# Shaping a nanobody against an HscB homolog

The target is the co-chaperone protein HscB homolog from Gammaproteobacteria: MSEASGPDYFGLFGLPESFEVDTEALAERYRELQREAHPDRHAGGDDRQRRIAVQEAANINEGYRVLKDPVARARHLLERRGLPMNDETDTTMDPSFLMQQMELREQLAAVRQADDPFAALEDLRRTVDGAAREQREALAADFADGSQEALERAREGVRKLQFLQKLAAEADAVDEDLTEAS

The starting nanobody, numbered sequentially along its chain, is: EVQLVESGGGLVKPGGSLRLSCAASGFTFELRAMAWFRQAPGKEREFVSAIARNGGTYYADSVKGRFTISRDNAKNSLYLQMNSLRAEDTAVYYCAALRLLRKYSTDPEDYLYWGQGTLVTVSS

Predicted structure:
Amino acid sequence: MSEASGPDYFGLFGLPESFEVDTEALAERYRELQREAHPDRHAGGDDRQRRIAVQEAANINEGYRVLKDPVARARHLLERRGLPMNDETDTTMDPSFLMQQMELREQLAAVRQADDPFAALEDLRRTVDGAAREQREALAADFADGSQEALERAREGVRKLQFLQKLAAEADAVDEDLTEAS
Amino acid sequence: EVQLVESGGGLVKPGGSLRLSCAASGFTFELRAMAWFRQAPGKEREFVSAIARNGGTYYADSVKGRFTISRDNAKNSLYLQMNSLRAEDTAVYYCAALRLLRKYSTDPEDYLYWGQGTLVTVSS
Repeated sequence: MSEASGPDYFGLFGLPESFEVDTEALAERYRELQREAHPDRHAGGDDRQRRIAVQEAANINEGYRVLKDPVARARHLLERRGLPMNDETDTTMDPSFLMQQMELREQLAAVRQADDPFAALEDLRRTVDGAAREQREALAADFADGSQEALERAREGVRKLQFLQKLAAEADAVDEDLTEAS
Repeated sequence: EVQLVESGGGLVKPGGSLRLSCAASGFTFELRAMAWFRQAPGKEREFVSAIARNGGTYYADSVKGRFTISRDNAKNSLYLQMNSLRAEDTAVYYCAALRLLRKYSTDPEDYLYWGQGTLVTVSS
């Protein structure tokens, strides 16, 4: 089974293959690639050149999306290390994580009915952001370790981080709703 | 404007050697994989060799062990050292630049920029 069946976005962007990414270097590489692929460079070209330019821009955007987002980046790293995640068959039900999920979802559901919804939302965001930070640190350590056992822990850690990111986005949506209603 | 200009072609006896050069301008050379293709009279253009951004090299089976591809990013130049030349190596050789974010390709349709070609004739 080939471990390099998909693209190597780290190599293609000229960045070290690691979970920790220099976000300024990533942004600079992205801007450089986008300037090279800009459609105006091929406005007078033939249909093949224009087709390739559109495909280049799409590929650059996908690579940037993957490397910029810690969840997508970690999934990409796992795939490159021969441990792709399969959301349909890979189920792990850590009881303490499931309890945390339930508690955080309950807090979010209660925000609108709290005495001070903005304060409740701020408390929720502080908890979610703290947990996400800890999970990103754990992922960085697991990928630096690189052992089979560490990469298996990283697979669970990606699921946890994905939940925390989704919950943060939901909290932001509630914040926007409350701000617009005021 | 983008230009790829090949040079170094000519007439050579079987067993001889030639070195092809390709000077690139008008695009960011180090961001693209580069390749050599060739086209013999009456035949389709075929892949000869490619070199990735990171320096990894790839060769068609028919030239492996005889041809060496290299690049010099400081000079925006691509090279092909051709040794142990055979009559079937007679062709027009083209320098080509690959679309962004591909490691290499043997498919001419994936190449964005092309040179005008340089003729190599291997004849007694």

All structures and binding effects described here are computed, and none has been measured.

## The CDR3 loop

Adding L100N to the binder should make binding weaker than in the starting design, our first reference. The mutation replaces a hydrophobic CDR3 side chain with a polar amide of similar size. Neither version can be placed reliably on the target, so contacts cannot explain the difference. Leu100 stays.

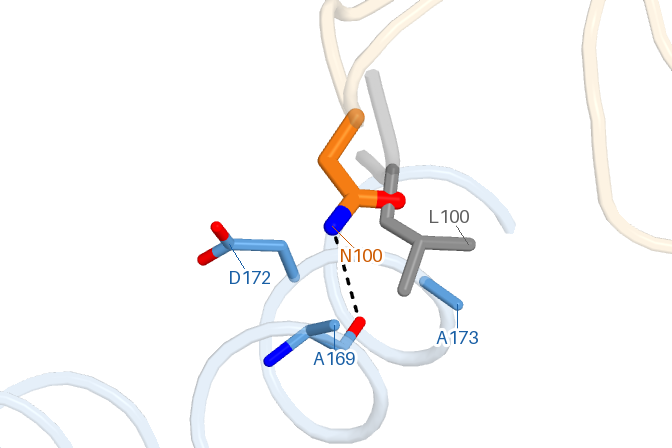
L100N, with the old binder laid onto the new pose, showing the old side chain in gray, the new one in orange, and target residues Ala169, Asp172 and Ala173 in blue. Here and below, any dashes link polar atoms that lie close in one sampled model; the text counts only contacts that most of the models share.

Next is the binder carrying L100M, which is predicted to underperform the reference. Again, neither model offers a trustworthy pose. Methionine is hydrophobic but unbranched and more flexible, so the two results together suggest that leucine's shape matters as well as its greasiness. The reference is unchanged.

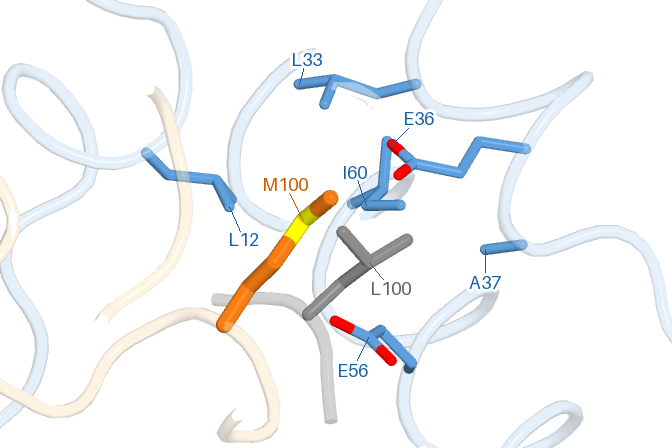
L100M, with target residues including Leu12, Leu33, Glu56 and Ile60.

The Y111W variant gains a great deal of predicted affinity and becomes the reference. The binder now settles into a defined pose, in which Trp111, late in CDR3, makes a backbone hydrogen bond with the target's Arg48. That bond does not require an indole ring, so it leaves the size of the gain unexplained.

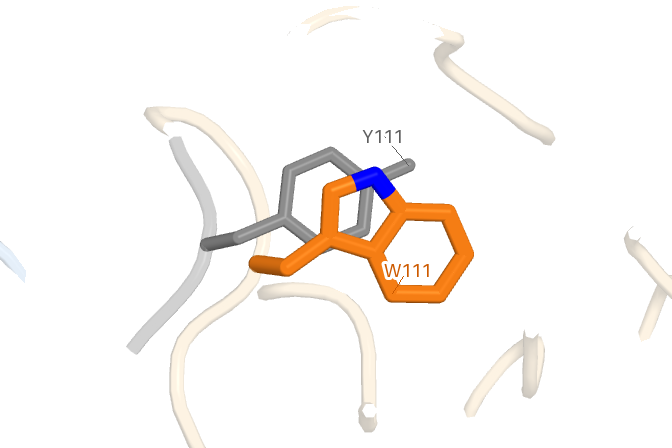
Y111W, with no target residue close enough to be drawn.

The binder bearing R99S is expected to stick to the target less well than the reference. Its Arg99 lies against the target's Ile52 and hydrogen-bonds to Gln55, though close to the like charge of Arg51. Serine bonds to the target's Glu56 instead, and the binder's Leu101 trades target residues Pro7, Asp8 and Leu12 for Gln55 and Glu56. The lost contacts seem to outweigh any relief from repulsion, and Arg99 is kept.

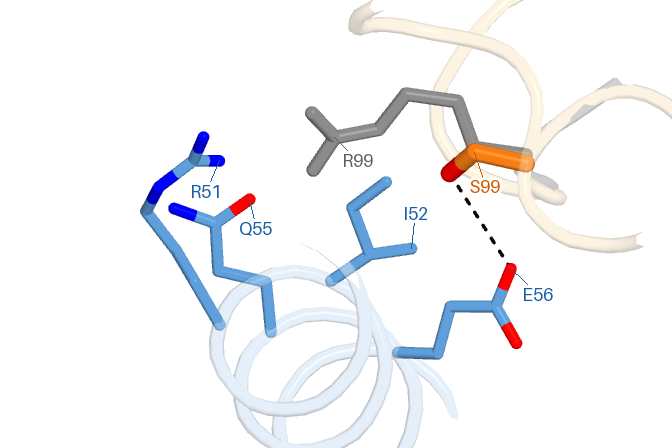
R99S, with target residues Arg51, Ile52, Gln55 and Glu56.

Introducing E109Y should weaken binding. The binder's Glu109 only grazes the target's Arg48 and Ile52, whereas tyrosine rests against Arg48, and the binder's Arg99 is no longer close to the target's Arg51. Both changes look helpful, so the contacts do not account for the result. Perhaps a negative charge suits this arginine-rich stretch of the target. Glu109 remains.

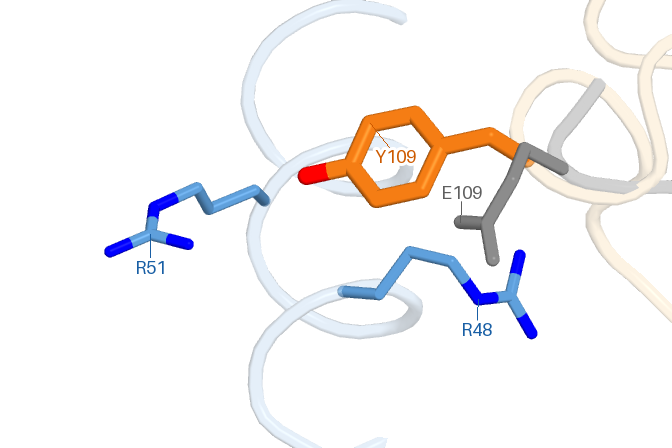
E109Y, with target residues Arg48 and Arg51.

## Position 31 in CDR1

Carrying L31V, the binder outperforms the reference in predicted binding. Its Leu31 leans on the target's Arg29 and Leu33, while the shorter valine meets Leu12. Elsewhere, the binder's Thr28, Leu101 and Glu109 pick up contacts with the target's Arg29, Tyr9 and Arg48, respectively.

In exchange, the binder's Phe27 and Arg32 lose their packing and salt bridge with the target's Glu36, and Thr28 loses a hydrogen bond to the target's Glu32. The smaller side chain may let the loops seat better overall. Val31 joins Trp111 in the reference.

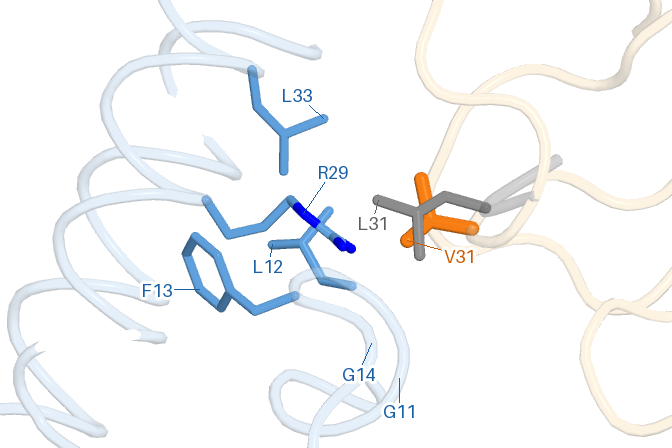
L31V, with target residues including Leu12, Arg29 and Leu33.

## Positions 99 and 101 in CDR3

The R99K variant loses much of its computed affinity. Lysine preserves the charge and the contact with the target's Ile52, but not the hydrogen bond to Gln55. The binder's Val31 also comes off the target's Leu12, and its Leu101 off the target's Tyr9. Taken with R99S, this suggests that arginine's reach and branched hydrogen-bonding tip help position the loop. Arg99 stays.

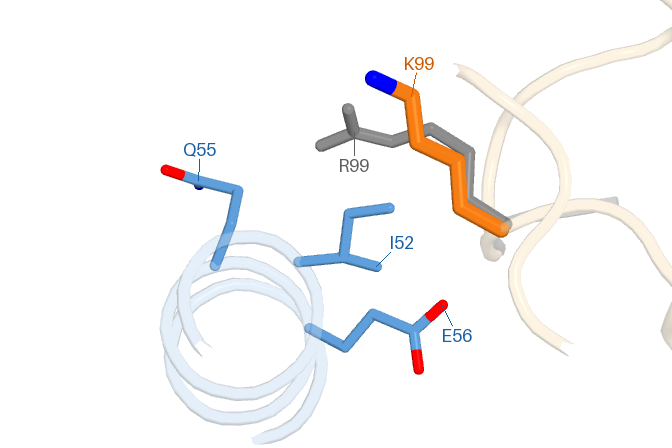
R99K, with target residues Ile52, Gln55 and Glu56.

With L101S, the binder is predicted to hold the target far less well than the reference does. Leu101 nestles among five target residues: Pro7, Asp8, Tyr9, Leu12 and Asn59. With a small, polar serine there, no reliable pose emerges. The leucine probably serves as a hydrophobic anchor, and it is retained.

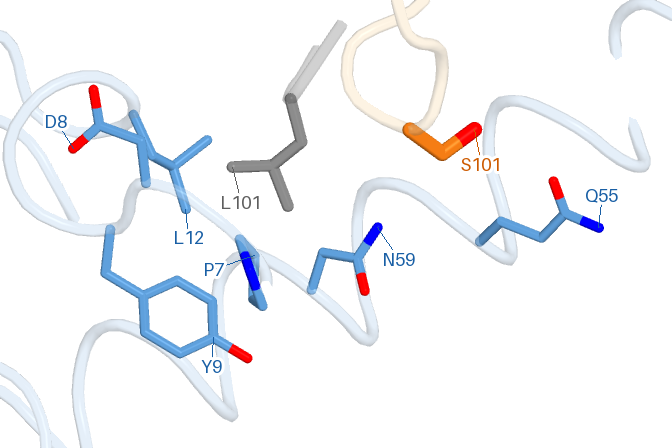
L101S, laid onto the earlier design's pose, with target residues including Pro7, Tyr9, Leu12 and Asn59.

## CDR1 and the far end of CDR3

Adding T28L and W111Y together should make binding tighter. In CDR1, Thr28 touches the target's Arg29 and hydrogen-bonds to Glu36 through both side chain and backbone. Leucine keeps the backbone bond and lies against the target's Leu33, a natural hydrophobic partner. In CDR3, the restored Tyr111 keeps the backbone bond with the target's Arg48.

The target's Glu36 also regains the binder's Phe27 and Arg32 as partners and gains a hydrogen bond from its Tyr113. This comparison cannot divide the credit between the two mutations, and both pass into the new reference.

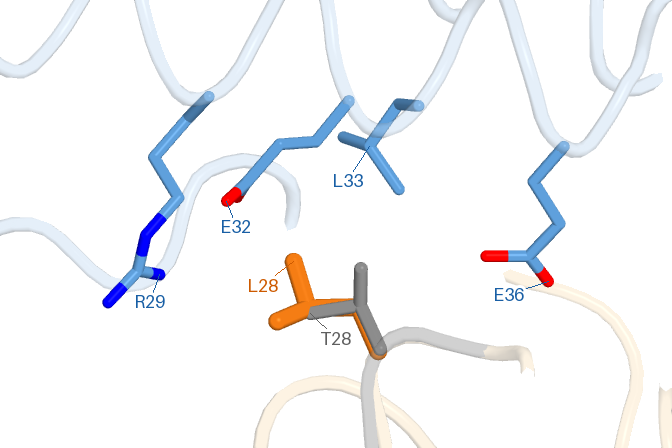
T28L, with target residues Arg29, Glu32, Leu33 and Glu36.

The design carrying L28H falls far short of the reference in modelled binding. Histidine keeps leucine's contacts, reaches the target's Glu32 and adds a hydrogen bond to Glu36. The binder's Leu112 gains a backbone bond with the target's Gln49, while its Tyr113 stops packing against Glu36. These contacts do not readily explain so large a drop, though burying a polar ring against the target's Leu33 may be costly. Leu28 stays.

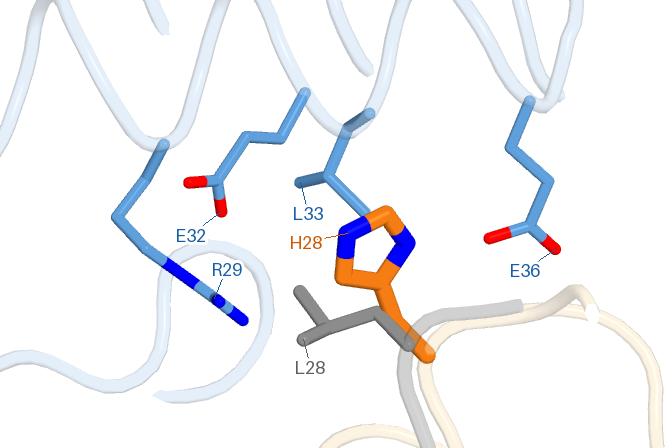
L28H, with target residues Arg29, Glu32, Leu33 and Glu36.

The variant with G26D and Y111D suffers a large loss of predicted affinity. In the reference, Gly26 of CDR1 just brushes the target's Arg41, and the binder's Tyr111 has its backbone bond with the target's Arg48. Aspartates near arginines might look attractive, yet this design has no dependable pose. Losing glycine's flexibility or tyrosine's bulk could be responsible, and neither mutation is kept.

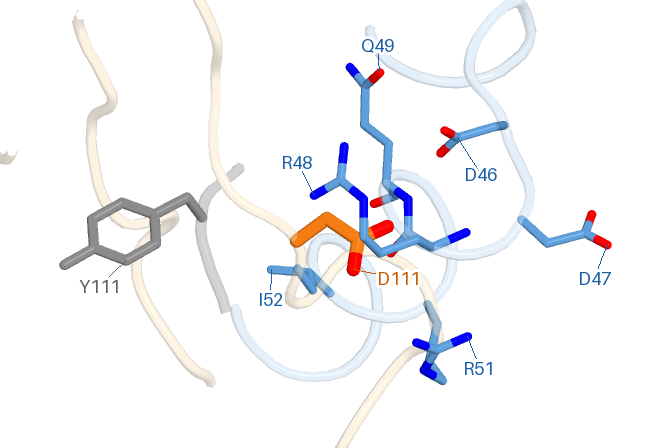
Y111D, laid onto the earlier design's pose, with target residues including Asp46, Asp47, Arg48 and Gln49.

The binder bearing F27P is expected to stick far more weakly than the reference. Its Phe27 ring rests on the target's Glu36, which proline scarcely reaches. Glu36 also loses its backbone bond with the binder's Leu28 and its packing with Tyr113. Proline restricts the backbone, so it may distort CDR1 as well as shrinking the contact surface. Phe27 remains.

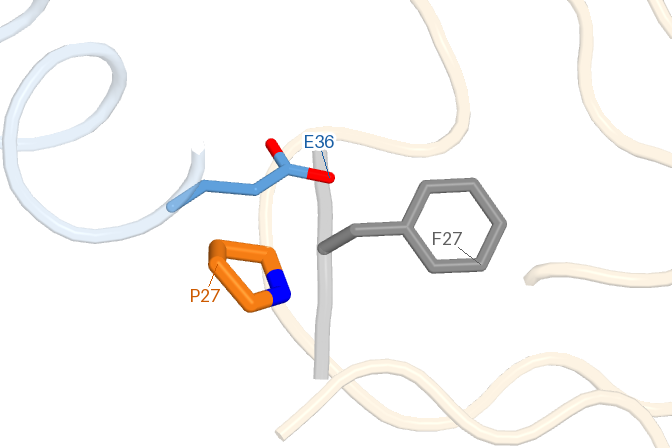
F27P, with target residue Glu36.

Restoring leucine with V31L should loosen binding. The side chain leaves the target's Leu12 and returns to Arg29 and Leu33, reversing the earlier shift. Valine is thus preferred in two sequence backgrounds, which supports the idea that a compact side chain fits better here. The reference keeps Val31.

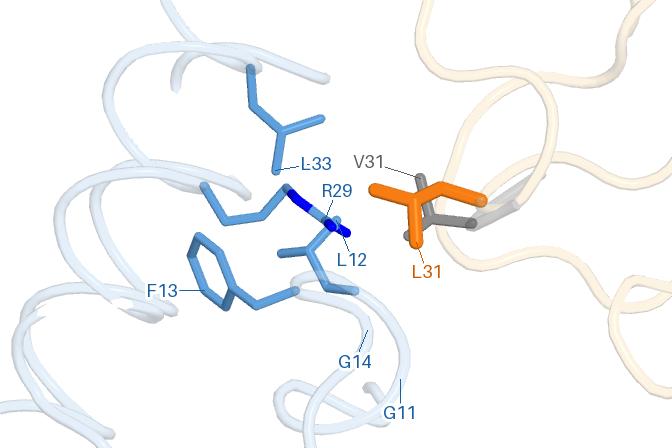
V31L, with target residues including Leu12, Arg29 and Leu33.

Carrying E109D, the binder roughly matches the reference in predicted binding. Both acids sit against the target's Arg48, and aspartate adds a backbone hydrogen bond to it with no clear benefit. Alongside E109Y, this suggests that charge matters more than length at this CDR3 position. Glu109 is left in place.

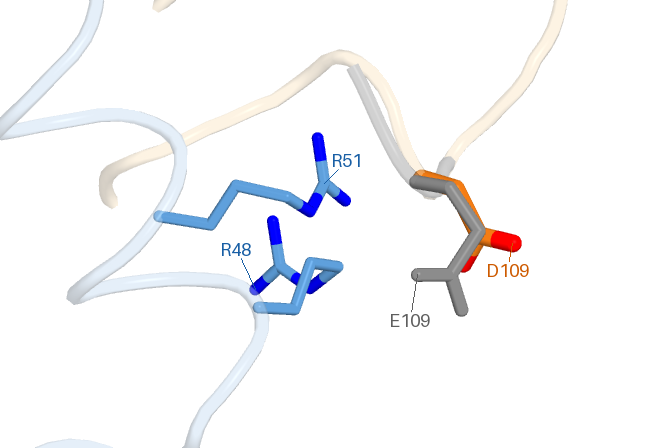
E109D, with target residues Arg48 and Arg51.

## Near the target's N terminus

The L101I variant loses affinity sharply in the predictions. Isoleucine still touches the target's Pro7, Tyr9 and Asn59, but gives up Asp8 and Leu12. It has the same atoms as leucine and branches closer to the backbone, so this site appears to select for shape as well as hydrophobicity. The binder keeps Leu101.

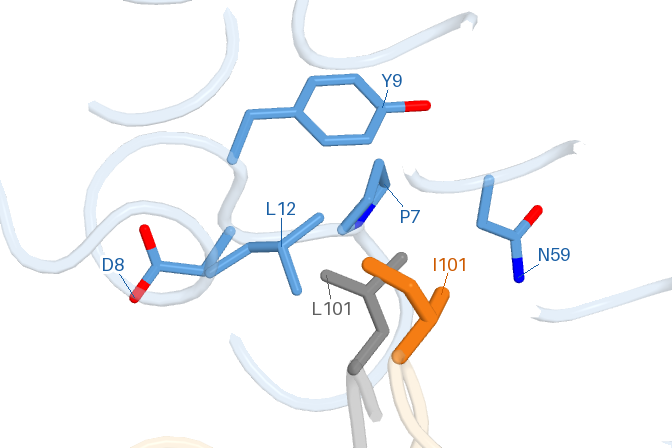
L101I, with target residues Pro7, Asp8, Tyr9, Leu12 and Asn59.

The binder bearing R53N should stick about as well as the reference. Arg53, in CDR2, forms a salt bridge with the target's Asp8 and lies against Gly11, whereas asparagine only skims Gly11. The salt bridge may do little more than repay the cost of drawing its charges out of water. The mutation is not carried forward.

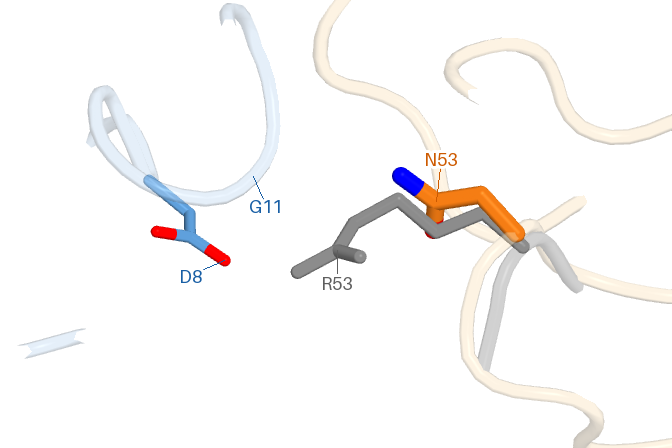
R53N, with target residues Asp8 and Gly11.

## The whole interface

The best design of the series differs from the start by T28L and L31V. It is predicted to bind far better than the start, with moderate confidence in the modelled interface.

Its sequence is: EVQLVESGGGLVKPGGSLRLSCAASGFLFEVRAMAWFRQAPGKEREFVSAIARNGGTYYADSVKGRFTISRDNAKNSLYLQMNSLRAEDTAVYYCAALRLLRKYSTDPEDYLYWGQGTLVTVSS

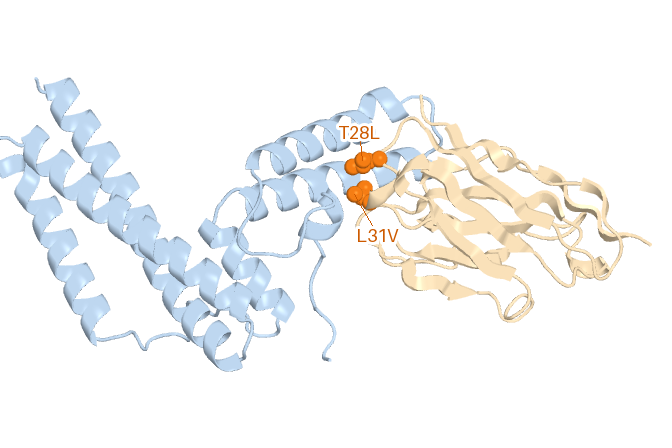
The final complex, with the target in pale blue, the binder in pale orange, and the side chains changed by T28L and L31V as orange spheres.

The predictions favor hydrophobic side chains of particular shapes around the target's Leu12: leucines at binder positions 100 and 101, and a compact valine at 31. Beside them, they favor arginine at 99, reaching the target's Ile52 and Gln55.

A second cluster surrounds the target's Glu36, which meets the binder's Phe27, Leu28, Arg32 and Tyr113, with Leu28 also covering the target's Leu33. Arg32 and Tyr113 are never varied, so their roles rest on the model alone, as does that of the binder's Leu112 against the target's His42, Gln49 and Ile52. Near the target's Arg48, the favored designs have an acid at binder position 109 and an aromatic ring at 111. The salt bridge from position 53 appears dispensable.

The predictions argue against polar replacements for the binder's leucines at 28, 100 and 101, proline at 27, and paired aspartates at 26 and 111. They also call for caution with conservative swaps, since L100M, L101I and R99K all preserve a side chain's general chemistry and still weaken predicted binding.